Interviewer: The target is the bacterial protein-export chaperone SecB: MEKAVFSFCNYYFTKAKIEFLEQPENDYRVNFIPKGEFCKEDSMFKLNLGVIVSSHKDDLETNIIEIECYAEFKFSEKKNLCDIPDFFFPNSIAIIFPYIRAFISTLSLQANRCPIILPTMNLTSLQEELKNNTIEK

The starting minibinder is: GPDFDYDDEDWEDEMAKQIVRNYLRWSGEENGNEDLMDLDLDSMSLEELIDVAEEYGLEDDPQAFLDQFYEFVKNN

Co-folded model of the target and the binder:
């Protein structure tokens, strides 16, 4: 069996902030803020994915959930940053998405509020942002 | 507990499809495979996408990525 191009190794959250409004939210938006750090000596890619859930009402934006997640991926072959295949960027986010979705739902539910459930999204739209915000160590 | 853990199985299927599509598109572009690049991958089911991967001899990597996606508990 051939070794995968990369393997998901680990994840953890470093930030979880909730600030629900007293009034129920009318509408909310989700914003992803991906960043990357690639260490070529050990072929490790560290994804930092910030997620902000905002309440939007009459052009006023208020952040109600802010989280920060890290995920570690290892490439099977030595690579420079420019050698990372383009599919890795959206797929790394896709692989960690279930954990993010579950974490946010848990936070809202534990606060005895209606659960906030992240919708399915086209994570390919985040590819360029992650690439552009990835540095090589 | 609440139903949030299993209330939208469509999201899992849609994310799995994105994983396979992203790989197939990259492979088509990387290898100059015009037939693969011309396929309407967005309209395909997950099973159809996997069948395409098998047709082109590309099935090992997408399967490994899907395994990682579905094994989220083991990868804590």
């Amino acid at each position: 069996m051939e070794k995968a191009v990369f393997s998901f190794c680990n994840y953890y959250f470093t930030k979880a902030k909730i600030e629900f409004l007293e009034q129920p939210e009318n509408d909310y938006r989700v914003n992803f803020i991906p960043k990357g750090e690639f260490c070529k000596e050990d072929s490790m890619f560290k994804l930092n994915l910030g997620v902000i859930v905002s309440s939007h009402k009459d052009d006023l934006e208020t952040n109600i959930i802010e989280i920060e997640c890290y995920a570690e991926f290892k490439f099977s072959e030595k690579k420079n940053l420019c050698d990372i295949p383009d599919f890795f960027f959206p797929n790394s986010i896709a692989i960690i998405f279930p954990y993010i979705r579950a974490f946010i739902s848990t936070l809202s539910l534990q606060a005895n509020r209606c659960p906030i459930i992240l919708p399915t999204m086209n994570l390919t739209s985040l590819q360029e942002e992650l690439k552009n915000n990835t540095i090589e160590k | 507990g609440p139903d949030f853990d299993y209330d939208d199985e469509d999201w899992e299927d849609e994310m799995a499809k994105q994983i396979v599509r992203n790989y197939l598109r990259w492979s088509g572009e990387e290898n100059g495979n015009e037939d693969l690049m011309d396929l309407d991958l967005d309209s395909m089911s997950l099973e159809e996408l996997i069948d395409v991967a098998e047709e082109y001899g590309l099935e090992d990597d997408p399967q490994a990525f899907l395994d990682q996606f579905y094994e989220f508990v083991k990868n804590n």

Designer: However plausible, these structures and binding effects are all predictions, not measurements.

Interviewer: The first design makes the binder swaps M15F, D61Y and F69S. What happens?

Designer: Computed binding goes down sharply. Phe69, on binder helix 5, lies against SecB's Ala94 and Pro98, whereas serine only grazes Ile95. On helix 2, Phe15 keeps methionine's contacts with target Phe97 and Leu123 but loses Ala94. Tyr61 gains target Phe6 and Phe87, and the binder shifts. Lost hydrophobic bulk at 69 is a plausible cause, though not isolated.

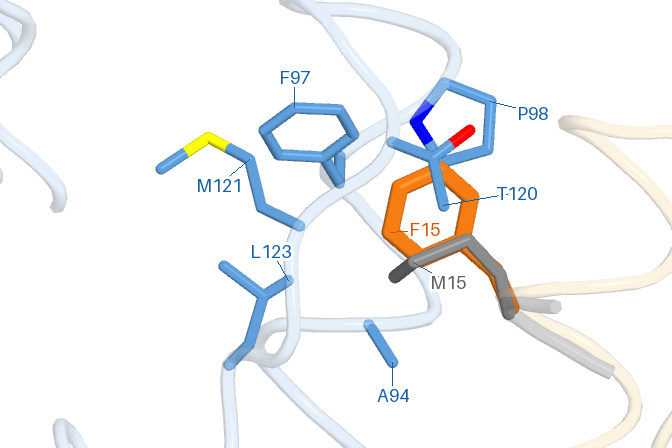
M15F, with the old side chain gray, the new orange, and target Ala94, Phe97 and Leu123 blue. Throughout, dashed lines are the polar contacts of just the one model drawn; the text counts only contacts that most of the models share.

Interviewer: Back on the starting sequence, what about W26Y and N75A?

Designer: Predicted affinity falls. Trp26 on helix 2 covers SecB's Pro85, Asp86 and Phe87, and the smaller tyrosine misses Asp86. Position 75 makes no lasting contact either way, so I suspect the ring change.

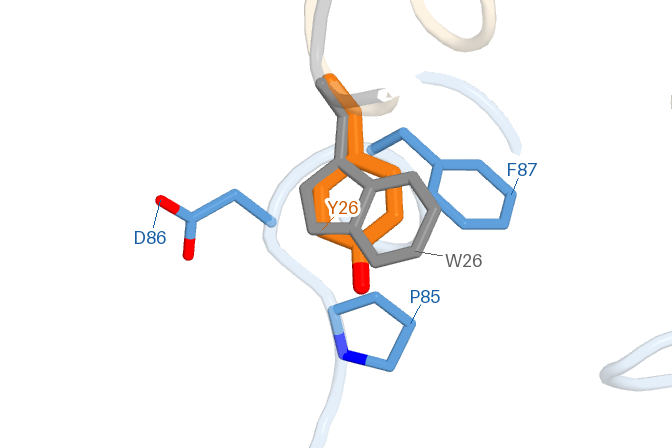
W26Y beside target Pro85, Asp86 and Phe87.

Interviewer: And D5Q with A64D?

Designer: Computed binding goes up, making this the running best. On helix 5, Asp64 rests against SecB's Ala4, which the shorter alanine only brushed. Position 5 stays off the target, but binder Asp8 gains a salt bridge to target Arg101, and binder Phe65 reaches target Val5. Either swap could be responsible.

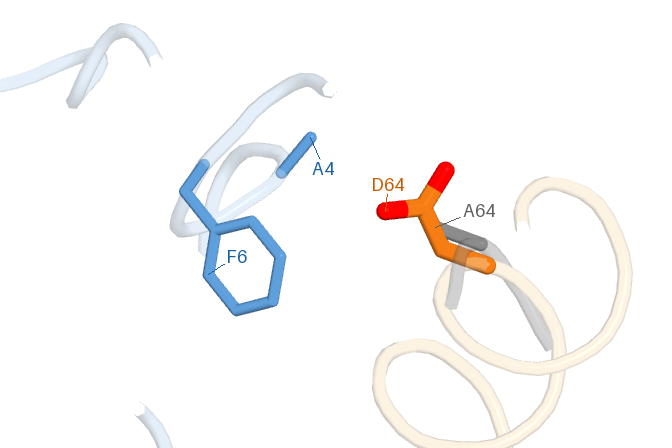
A64D with target Ala4 and Phe6.

Interviewer: Keeping those, what do W26F and F72M do?

Designer: They are predicted to impair binding. Phe26 retains tryptophan's partners. On helix 5, Met72 keeps SecB's Pro98 and Tyr99 while trading Ala102 for Phe8 and Ile95. Binder Phe65 loses target Val5, but the contacts offer no clear explanation.

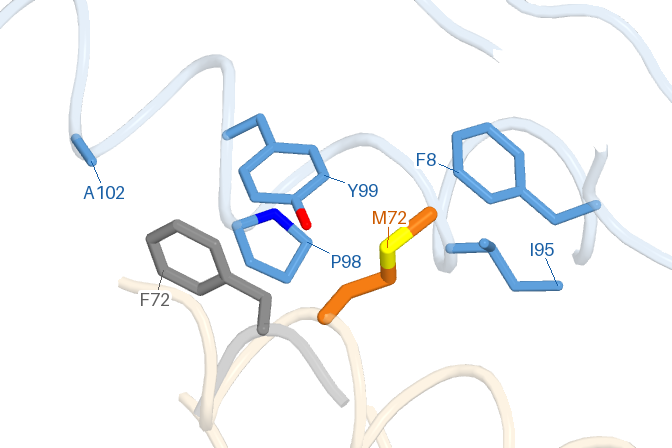
F72M among target Phe8, Ile95, Pro98, Tyr99 and Ala102.

Interviewer: How about F4Y, Q18N and F69L?

Designer: Predicted affinity falls steeply, and the binder cannot be placed reliably. In the running best, Phe4 touches SecB's Tyr28, Gln18 on helix 2 hydrogen-bonds to the target backbone at Met121 and Leu123, and Phe69 meets target Ile95 and Pro98. Asparagine may be too short for those bonds, and leucine may fit less well than a ring.

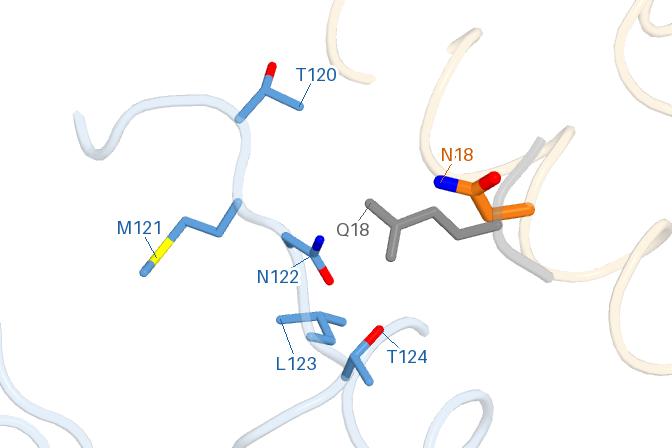
Q18N alongside target residues Thr120 through Thr124.

Interviewer: And F4W, Q18E and F69E at the same positions?

Designer: Computed binding again goes far down, with no dependable complex to inspect. Glutamate at 18 lacks glutamine's hydrogen-bond donor, and at 69 it would press a charge against a nonpolar surface. Either could hurt, as could the bulkier Trp4.

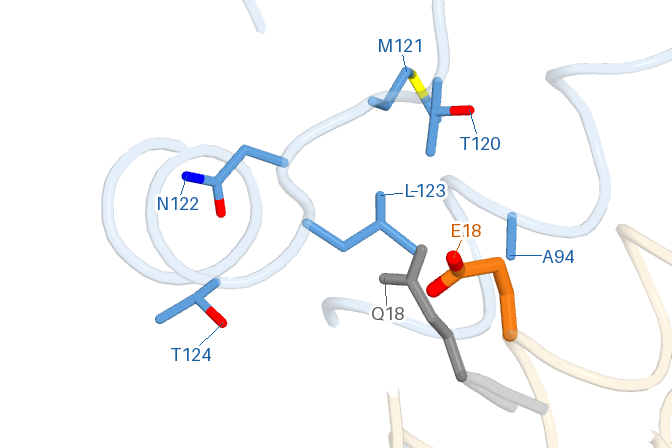
Q18E near target Met121, Asn122 and Leu123.

Interviewer: What comes of M15Q and N22H?

Designer: They are predicted to impair binding severely, and the new arrangement is uncertain. Met15 had nestled among SecB's Ala94, Phe97, Thr120 and Leu123, a largely oily patch that probably disfavors an amide. Asn22, further along helix 2, had touched target Pro90 and hydrogen-bonded to Asn91, a geometry histidine may not reproduce.

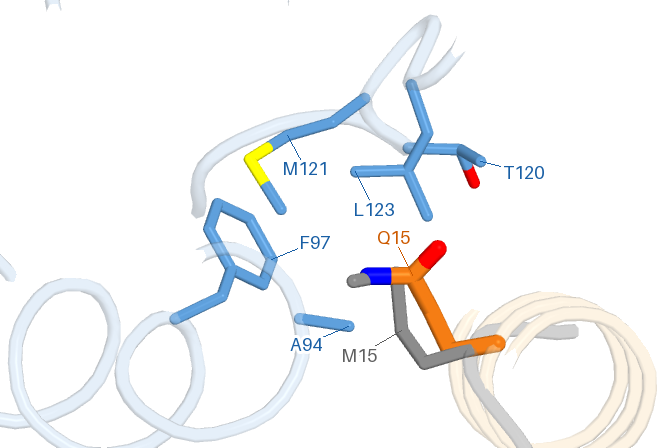
M15Q amid target Ala94, Phe97, Thr120 and Leu123.

Interviewer: What about I19V with F69I?

Designer: Predicted affinity falls a long way. On helix 2, Val19 keeps the backbone hydrogen bond to SecB's Asn91 but loses Ala94. Ile69 touches that alanine instead of target Ile95 and Pro98, and binder Gln68 loses its bonds to the target backbone at Phe6 and Phe8. Both replacements are hydrophobic, so size and shape seem to matter too.

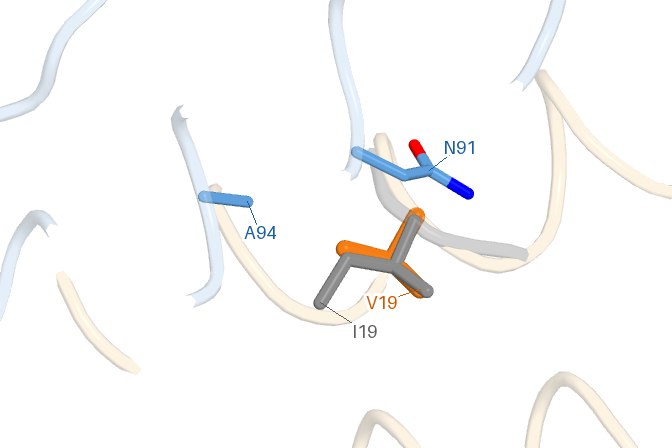
I19V next to target Asn91 and Ala94.

Interviewer: And the design with N22T, Y23W and F69M?

Designer: Computed binding goes down heavily, leaving no trustworthy placement. The swaps put at risk Asn22's bond to SecB's Asn91, Tyr23's aromatic contact with its Phe87, and Phe69's fit against its Ile95 and Pro98. Their effects cannot be separated.

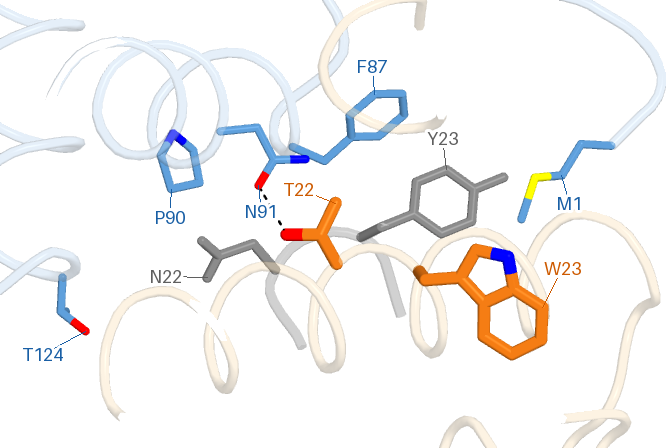
N22T and Y23W with target Phe87, Pro90, Asn91 and Thr124.

Interviewer: How do Q5F and W11D fare?

Designer: Predicted affinity falls sharply. Position 5 still has no stable partner. Trp11 on helix 2 had spread across SecB's Phe97, Pro98 and Arg101. Aspartate gains a salt bridge to that arginine and a hydrogen bond to target Thr120, but abandons Phe97 and Pro98. Broad nonpolar coverage seems worth more here than charge pairing.

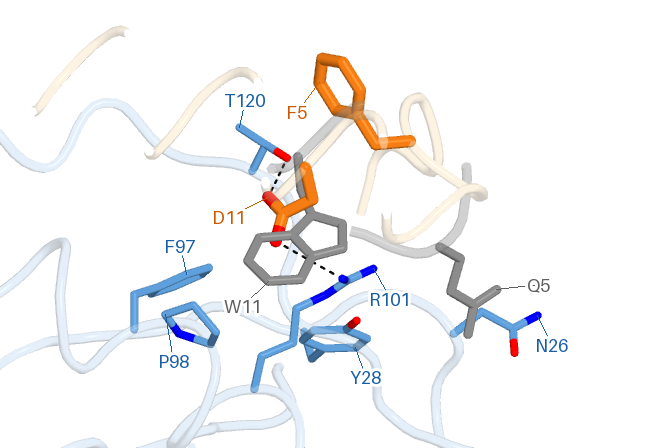
W11D and Q5F with target Tyr28, Phe97, Pro98, Arg101 and Thr120.

Interviewer: What about Q68E and F72I?

Designer: Computed binding is about level, so the running best stays. Glu68 leans on SecB's Phe8 without glutamine's bonds to the target backbone. Ile72 keeps target Pro98 and Tyr99, exchanging Ala102 for Phe8 and Ile95. Either both swaps are tolerated or their effects cancel.

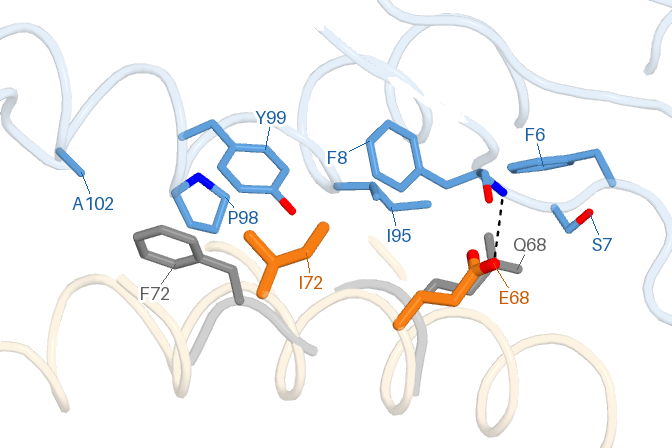
F72I and Q68E near target Phe6, Phe8, Ile95, Pro98 and Tyr99.

Interviewer: And F4L, M15L and F65L?

Designer: Together they are predicted to improve binding, and all join the running best. Leu4 lets go of SecB's Tyr28. Leu15 touches less than methionine but holds target Phe97 and Leu123, while Leu65 holds target Phe6 and Phe87 and releases Val5. Binder Asn22 adds contacts with target Phe87 and Thr124, so the leucines may let helix 2 settle better.

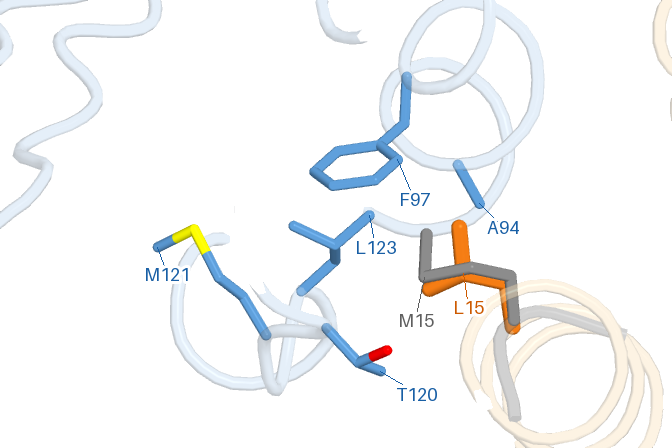
M15L beside target Ala94, Phe97, Thr120 and Leu123.

Interviewer: From there, what do L15W and F72Y do?

Designer: Predicted affinity hardly moves, and neither is kept. Trp15 adds SecB's Thr120 and Met121 to leucine's partners. Tyr72 retains target Pro98 and Tyr99, adding a backbone hydrogen bond with the latter. Meanwhile binder Asn22 loses target Thr124, perhaps offsetting those gains.

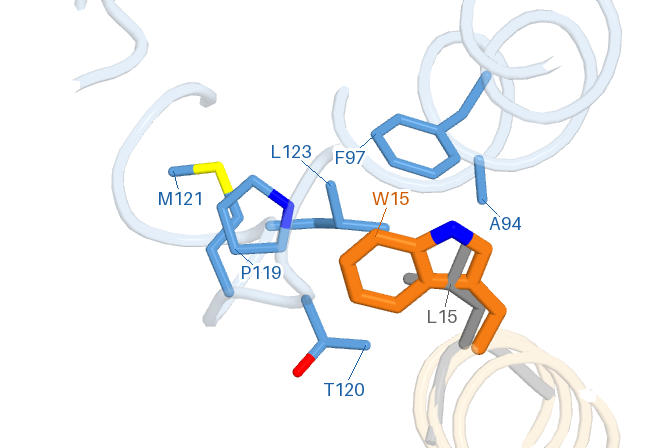
L15W among target Phe97, Thr120, Met121 and Leu123.

Interviewer: How about Y6I and F69R?

Designer: Computed binding goes down greatly. Ile6 on helix 1 loses tyrosine's faint contact with SecB's Ile117. Arg69 keeps target Ile95 and Pro98 and makes a backbone hydrogen bond with Tyr99, but loses Ala94. The binder shifts, and its Leu15 leaves target Leu123. A long, charged side chain probably suits the nonpolar site at 69 poorly.

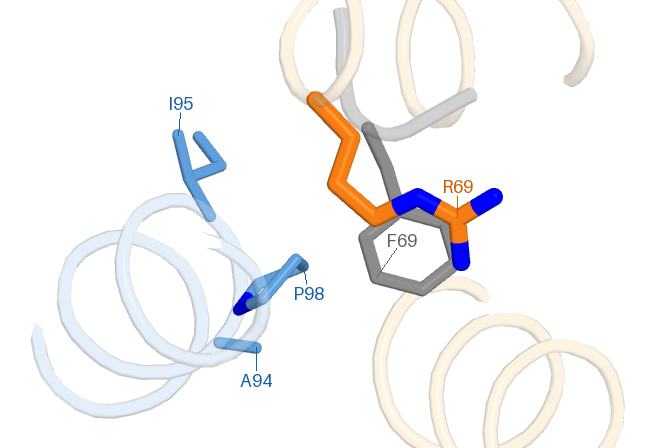
F69R with target Ala94, Ile95 and Pro98.

Interviewer: What happens with E12D and F72V?

Designer: Predicted affinity rises, giving a new running best. Position 12 has no persistent target contact before or after. Val72 keeps SecB's Pro98 and Tyr99 and adds Phe8. Binder Val73 now reaches target Pro98, and binder Asn76 meets target Tyr99 and Ala102. The compact valine may let the end of helix 5 approach, though E12D could contribute.

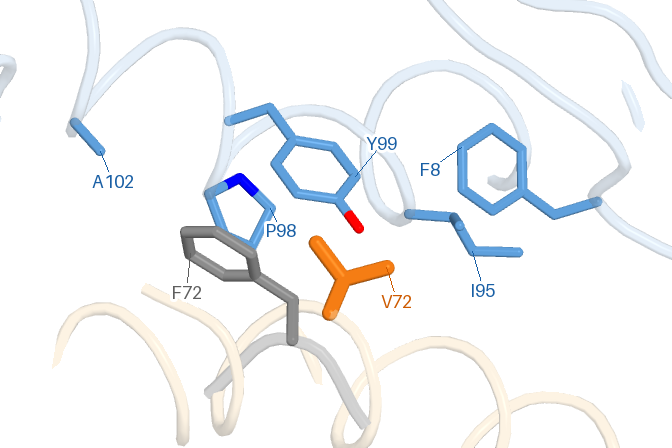
F72V amid target Phe8, Pro98, Tyr99 and Ala102.

Interviewer: And Y6R with E14W?

Designer: They are predicted to impair binding badly. Arg6 touches SecB's Pro98 and Tyr99, where tyrosine had no regular partner. Glu14 had met only target Thr120, while Trp14 also covers Ala94, Phe97, Pro98 and Leu123. But the binder now docks differently, so these contacts probably displace the established ones.

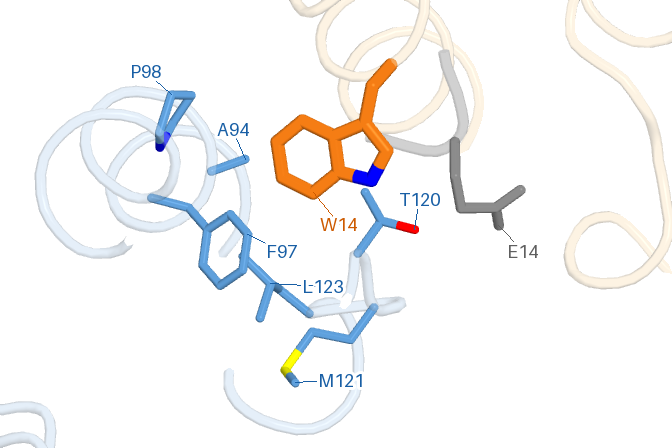
E14W near target Ala94, Phe97, Pro98, Thr120 and Leu123.

Interviewer: Which design is best overall?

Designer: The one carrying F4L, D5Q, E12D, M15L, A64D, F65L and F72V, with predicted affinity far above the start: GPDLQYDDEDWDDELAKQIVRNYLRWSGEENGNEDLMDLDLDSMSLEELIDVAEEYGLEDDPQDLLDQFYEVVKNN

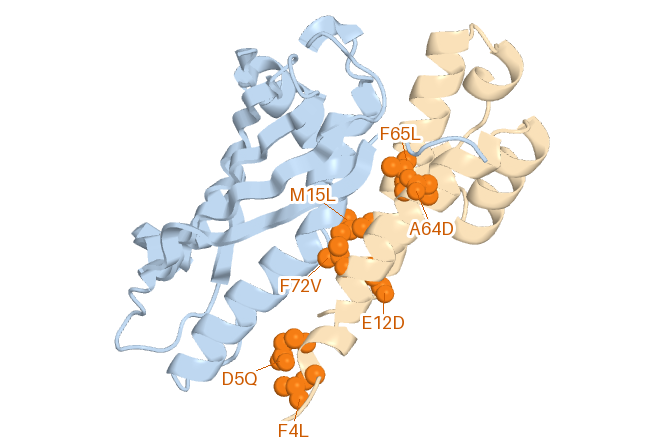
The final complex, with SecB pale blue, the binder pale orange, and side chains changed from the start as orange spheres.

Interviewer: So what does SecB want from a binder?

Designer: The predictions favor a closely fitted hydrophobic face on helices 2 and 5. On helix 2, Trp11 covers SecB's Phe97 and Pro98, Leu15 its Phe97 and Leu123, Ile19 its Ala94, and aromatic Tyr23 and Trp26 its Phe87. On helix 5, Leu65 meets target Phe6 and Phe87, and Phe69 spans target Ala94, Ile95 and Pro98.

They also favor keeping the binder's amides: Gln18 for the target backbone around Leu123, and Asn22 for target Asn91 and Thr124. Gln68 bonds to target backbone too, but appears more replaceable. Positions 15 and 72 accept several largely nonpolar side chains, with leucine and valine in the best design, alongside Asp64 against target Ala4.

They disfavor replacing Phe69, shrinking Trp11, Ile19 or Trp26, making position 15 polar, or combining arginine at 6 with tryptophan at 14. Every swap comes with others, so each preference remains an inference.